The site on this target, a bacterial 3D domain-containing protein, poses a two-part chemical problem. Its strands expose greasy Leu2 and Met4 alongside Thr87, while past Tyr68 lies a positively charged helical stretch, Lys63, Arg64 and Lys65. A binder has to cover the first patch without burying the charges of the second unpaired.

Target sequence: MLVMATAYSSTVWQTDDTPFVTAAGTSVRDGIIANNMLPFGTRIRIPDLYGDKIFVVEDRMHKRKGGYQIDIWFPEYWQAKNFGAQTTLIEILGG

Starting design, a 66-residue minibinder: SKYEDIIRNLLESAKTIDELDRISIAIMQFIQGSGKFSRKEQIKLVTFALLNKDPVFDILEPLENQ

All structures and outcomes here were computed rather than measured. Each trial mutated the current lead, the best binder so far, and was compared with it.

## Trial 1: Position 53

Binder Lys53, on helix 3, hydrogen-bonded to the backbone of target Arg64. Changing Lys53 to Arg was predicted to be neutral. The bond remained, suggesting that either long, basic donor could serve.

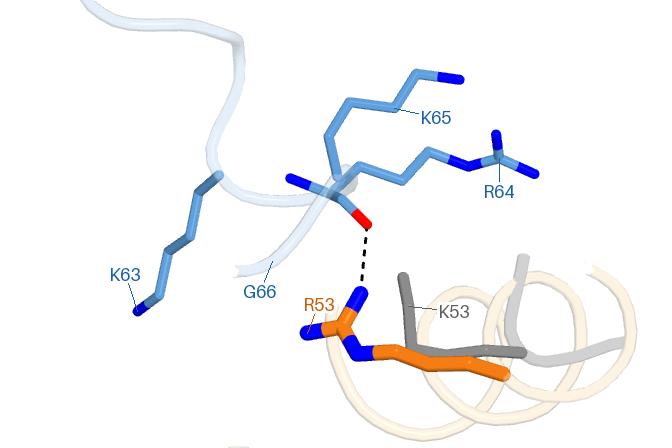
Lys53 to Arg near target Arg64 and Lys65, with the old side chain gray, the new one orange and target residues blue. Throughout, dashed lines are the polar contacts of just the one model drawn; a bond that most other predictions lack is treated as absent in the text.

## Trial 2: Positions 39 and 57

Arg39 to Met and Phe57 to Leu replaced residues that grazed target Leu89 and packed against Lys63 and Arg64, respectively. Predicted binding was on par with the current lead. Met39 reached target Leu2 and binder Glu61 paired with Arg64, perhaps offsetting the loss of Lys53's hydrogen bond and some packing.

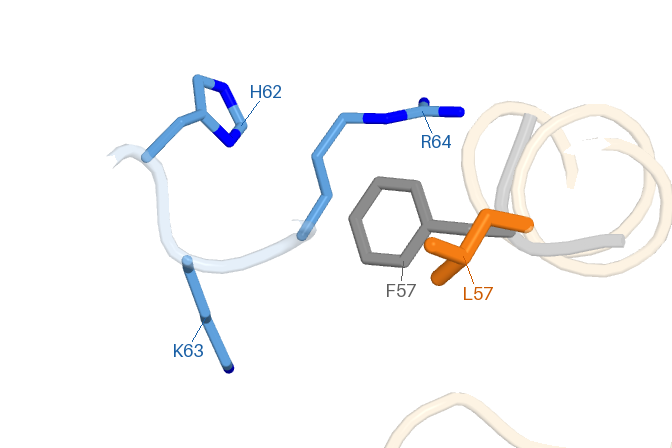
Phe57 to Leu beside target Lys63 and Arg64.

## Trial 3: Positions 39, 51 and 57

Arg39 to Asn and Phe57 to His came with Leu51 to Glu, at a residue resting on target Met4. The computed call was far worse, with no reliable binding pose. Placing a charge against greasy methionine is a plausible cause, though untested alone.

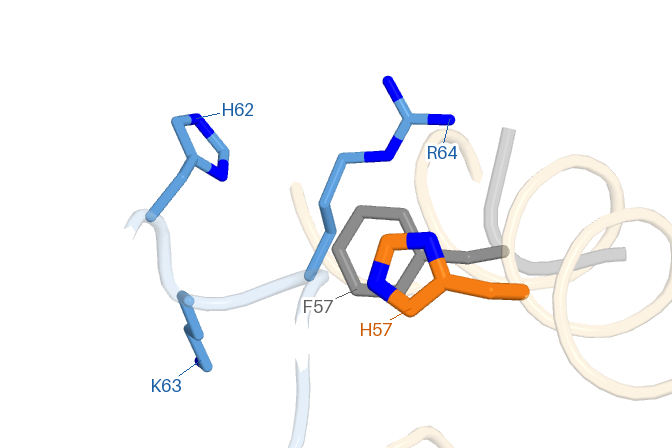
Phe57 to His beside target Lys63 and Arg64.

## Trial 4: Position 57

Phe57 to Tyr added a hydroxyl to the ring lying against target Lys63 and Arg64. This was predicted to strengthen binding, and became the current lead. Tyr57 packed only on Arg64 here, so the contacts leave the gain unexplained.

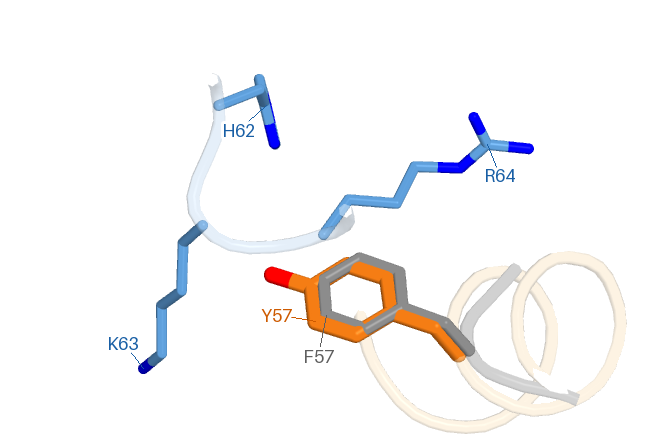
Phe57 to Tyr beside target Lys63 and Arg64.

## Trial 5: Positions 25 and 53

Ile25 to Thr altered a helix 2 residue brushing target Tyr68, and Lys53 to Tyr replaced the donor to Arg64's backbone. The pair was a large predicted setback. Thr25 stayed peripheral and Tyr53 hardly reached Arg64, apparently giving up a hydrogen bond for little return.

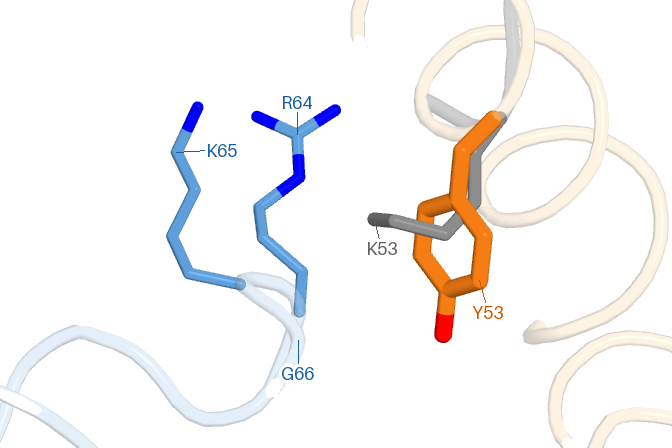
Lys53 to Tyr near target Arg64, Lys65 and Gly66.

## Trial 6: Positions 28, 46 and 58

Met28 to Val, Val46 to Asn and Asp58 to Leu changed residues that contacted target Tyr68, covered Leu2 and Thr87, and formed a salt bridge with Arg64, respectively. Modelled binding was far inferior, and no convincing pose emerged. Polar asparagine may suit the leucine poorly, but the blame cannot be apportioned.

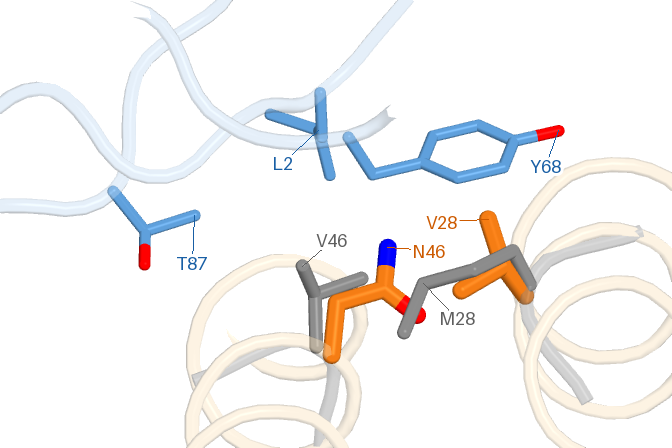
Val46 to Asn and Met28 to Val, overlaid on the earlier pose, with target Leu2, Tyr68 and Thr87.

## Trial 7: Position 53

Lys53 to Tyr, on its own, replaced the hydrogen-bond donor to target Arg64. The prediction was far worse. The ring again made scant contact, and binder Thr47 left target Met4. Tyrosine alone could thus account for trial 5.

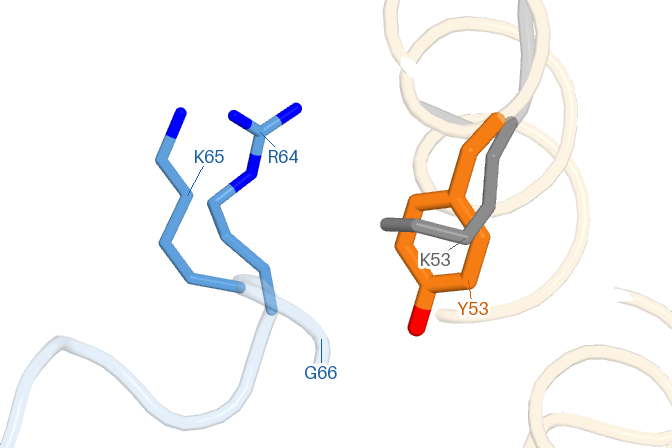
Lys53 to Tyr beside target Arg64, Lys65 and Gly66.

## Trial 8: Positions 25, 50 and 53

Ile25 to Thr and Lys53 to Tyr, at the residues facing target Tyr68 and Arg64, were joined by Leu50 to Val, where leucine covered Met4 and Tyr68. The trio was predicted to strengthen binding and became the current lead.

Tyr53 now lay along target Arg64, Lys65 and Gly66, Val50 added Gln69 to its contacts, and binder Glu61 paired with Lys63. Only Val50 distinguished this design from trial 5. The shorter side chain probably let the helix settle so that the ring could engage.

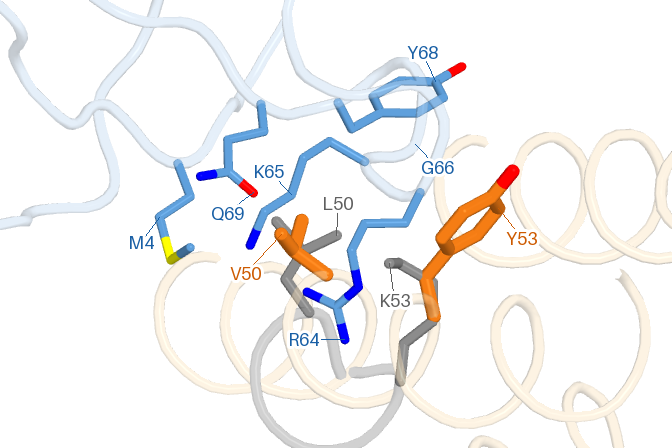
Leu50 to Val and Lys53 to Tyr with target Met4, Arg64, Lys65 and Tyr68.

## Trial 9: Positions 51 and 53

Leu51 to Gln put an amide where leucine met target Met4, and Tyr53 to Phe removed the hydroxyl from the ring along Arg64 to Gly66. The result was a large computed setback. Both kept their contacts, though binder Glu61 lost its salt bridge to Lys63. Either the added polarity or the missing hydroxyl might be responsible.

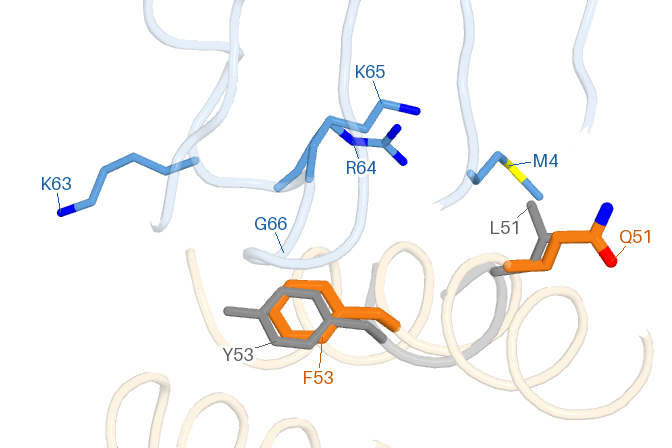
Tyr53 to Phe and Leu51 to Gln with target Met4, Arg64 and Lys65.

## Trial 10: Position 50

Val50 to Tyr enlarged a residue tucked against target Met4, Tyr68 and Gln69. Predicted binding fell far below the current lead's, without a dependable pose. There was probably no room for a ring.

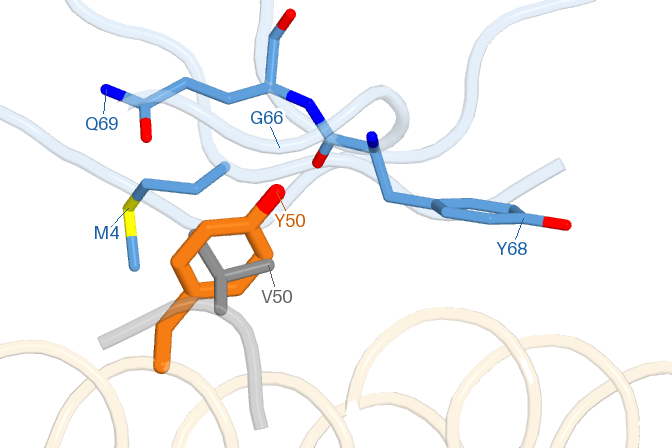
Val50 to Tyr near target Met4, Tyr68 and Gln69.

## Trial 11: Positions 28 and 51

Met28 to Leu and Leu51 to Phe reshaped the side chains on target Tyr68 and Met4. The computed verdict was far worse. Both contacts survived, while binder Glu61 parted from Lys63. Both replacements were hydrophobic, so shape may matter, although the contacts say little.

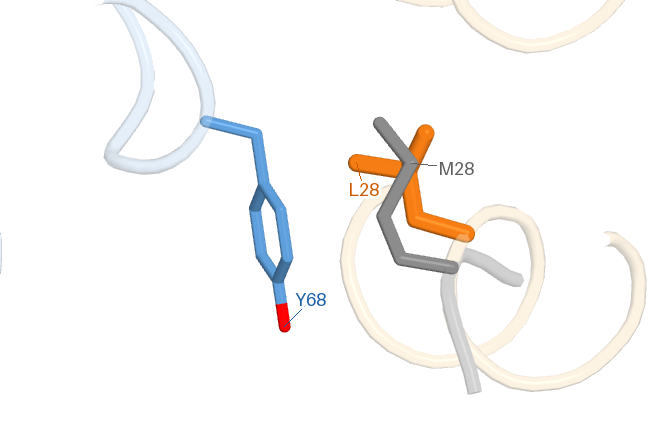
Met28 to Leu against target Tyr68.

## Trial 12: Position 39

Arg39 to Leu replaced a residue skimming target Leu2. Binding was predicted to stay about the same, and the mutation was dropped. Leu39 did pack on Leu2, so extra coverage at this edge seemed to add little.

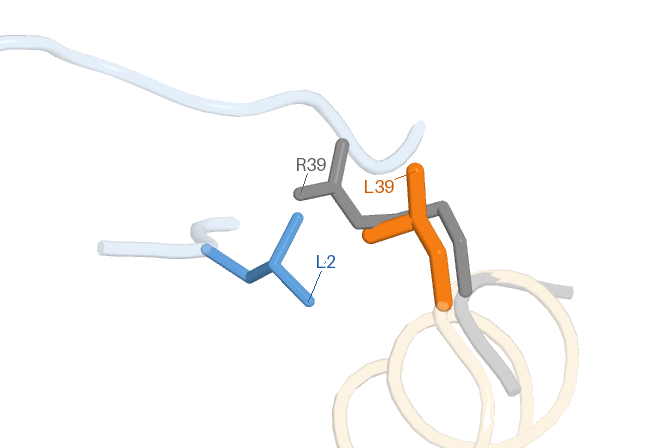
Arg39 to Leu beside target Leu2.

## Trial 13: Positions 46 and 51

Val46 to Ala trimmed a residue spanning target Leu2 and Thr87, while Leu51 to Tyr enlarged one on Met4. This was a predicted setback. Tyr51 stayed on Met4, but Ala46 missed Thr87 and binder Ile43 left Leu2. Despite new contacts from binder Met28 and Arg39, the strands were probably less snugly covered.

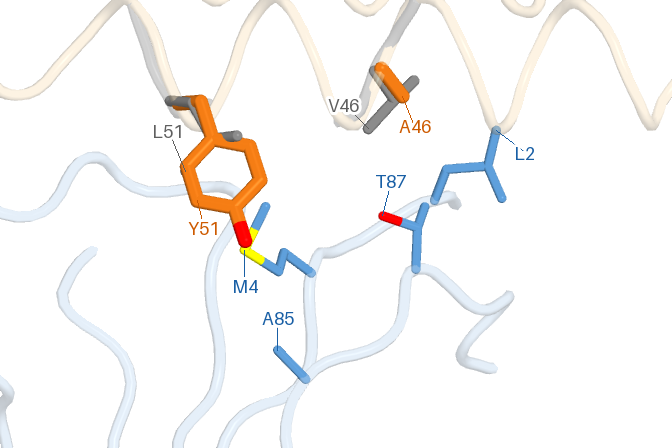
Val46 to Ala and Leu51 to Tyr with target Leu2, Met4 and Thr87.

## Trial 14: Positions 24 and 54

Ser24 to Tyr enlarged a helix 2 residue just reaching target Tyr68, and Asp54 to Glu lengthened the acid paired with Arg64 and Lys65. Modelled binding was superior, making this the current lead.

Tyr24 packed on Tyr68 and Glu54 kept both salt bridges. Binder Thr47 regained Met4, while Val50 lost Tyr68 and Gln69, and Glu61 lost Lys63. The new aromatic contact is an appealing explanation, but neither mutation was tested alone.

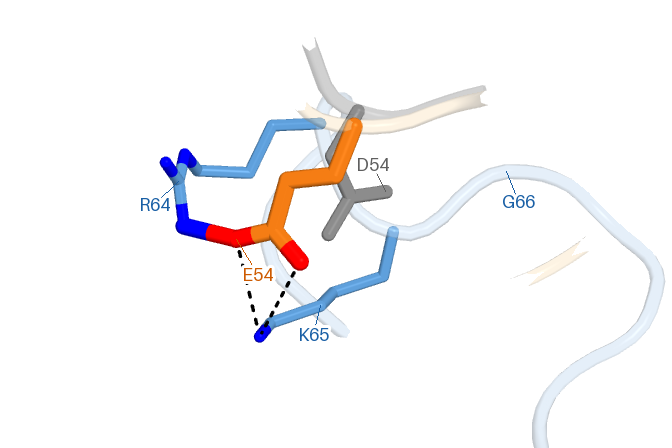
Asp54 to Glu beside target Arg64 and Lys65.

## Trial 15: Positions 50 and 53

Val50 to Leu restored bulk against target Met4, and Tyr53 to Ser removed the ring along Arg64 to Gly66. The prediction was far worse, with no credible pose. Dismantling the pairing from trial 8 was the likely cause.

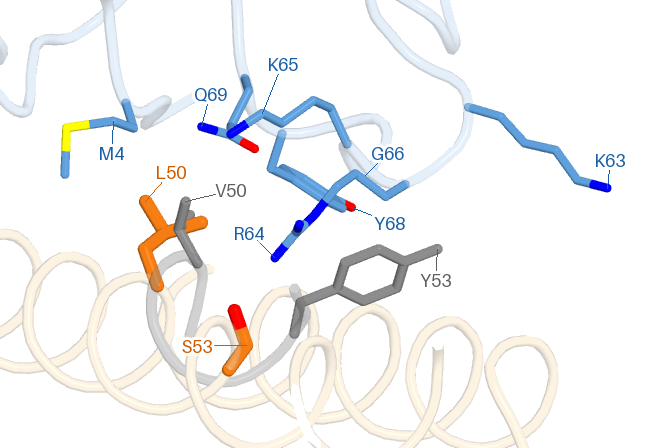
Val50 to Leu and Tyr53 to Ser with target Met4, Arg64, Lys65 and Tyr68.

## Trial 16: Position 58

Asp58 to Thr removed a salt-bridge partner of target Arg64. Binding was predicted to be about unchanged, and the current lead stood. Thr58 made no lasting contact, but binder Val50 regained Tyr68, and Glu54 perhaps supplied enough negative charge.

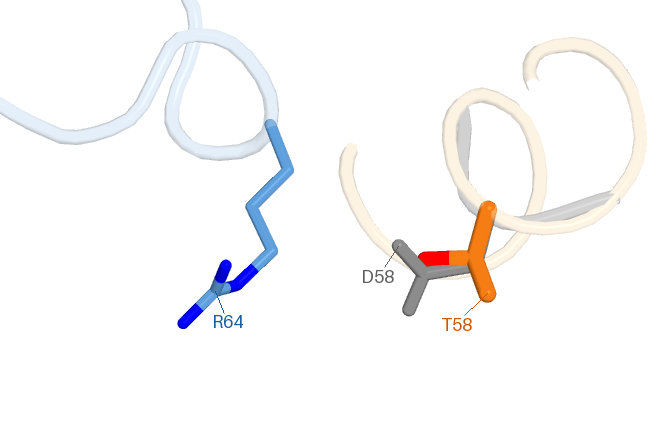
Asp58 to Thr near target Arg64.

## Trial 17: Positions 24, 39 and 58

Tyr24 to Leu, Arg39 to Phe and Asp58 to Pro changed residues that packed on target Tyr68, brushed Leu89 and paired with Arg64, respectively. Together they were a computed setback. Leu24 kept Tyr68, Phe39 reached Leu2, and Pro58 lost contact. The missing ring or proline's strain on the helix could be to blame.

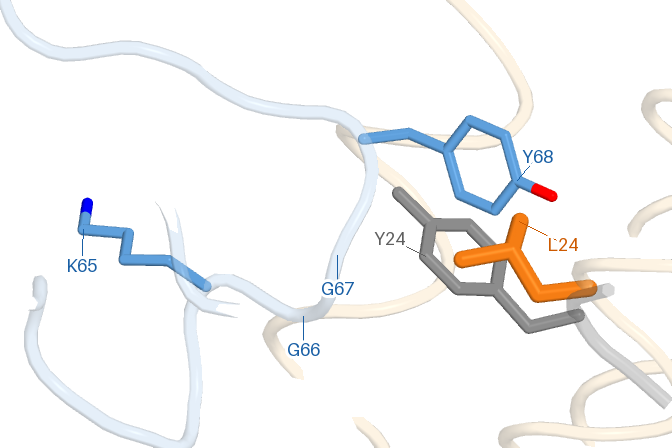
Tyr24 to Leu beside target Tyr68.

## Trial 18: Positions 24, 42 and 47

Tyr24 to Val shrank a partner of target Tyr68, Gln42 to Trp enlarged a residue grazing Leu2, and Thr47 to Val replaced one touching Met4 and hydrogen-bonding to Thr87. Predicted binding was far inferior.

Val24 kept Tyr68 and Trp42 covered Leu2 and Thr87. However, Val47 could not hydrogen-bond, and binder Gln32 lost its bond to Leu2's backbone. The added packing may not have made up for those polar anchors.

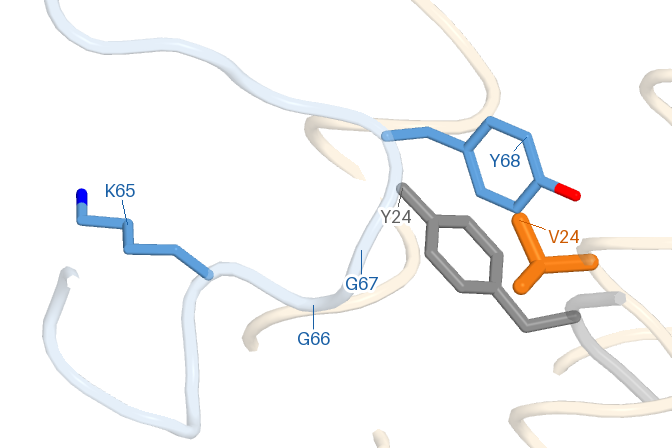
Tyr24 to Val beside target Tyr68.

## What this target wants

The best design came from trial 14, with far better predicted binding than the start and a confidently modelled interface. It carried Ser24 to Tyr, Ile25 to Thr, Leu50 to Val, Lys53 to Tyr, Asp54 to Glu and Phe57 to Tyr.

Final design: SKYEDIIRNLLESAKTIDELDRIYTAIMQFIQGSGKFSRKEQIKLVTFAVLNYEPVYDILEPLENQ

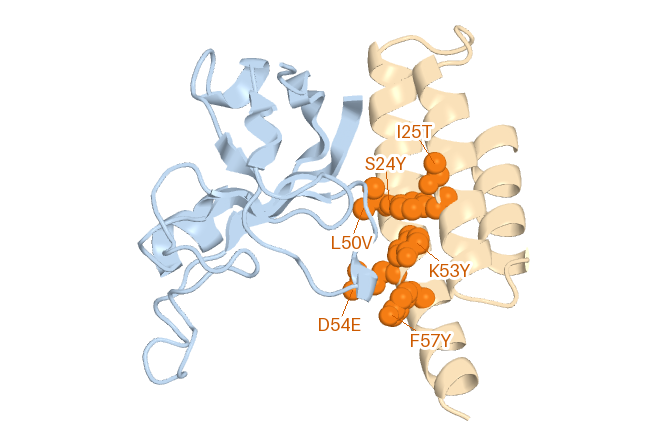
The final complex, with the target pale blue, the binder pale orange and side chains differing from the start as orange spheres.

Over the target's strands, the predictions favor aliphatic side chains: binder Ile43 and Val46 on Leu2 and Thr87, and Val50 and Leu51 on Met4. Gln32 and Thr47 supply hydrogen bonds, while Tyr24 and Met28 cover target Tyr68.

Along the target's basic stretch, they favor an acid at binder position 54 and tyrosines at 57 and 53, the latter only alongside compact Val50. Positions 39 and 58 appear more tolerant.

The predictions argue against a ring at 50 and against pairing Tyr53 with Leu50. Every design that replaced Met28, Val46, Thr47 or Leu51 also fared worse, though always with other mutations present.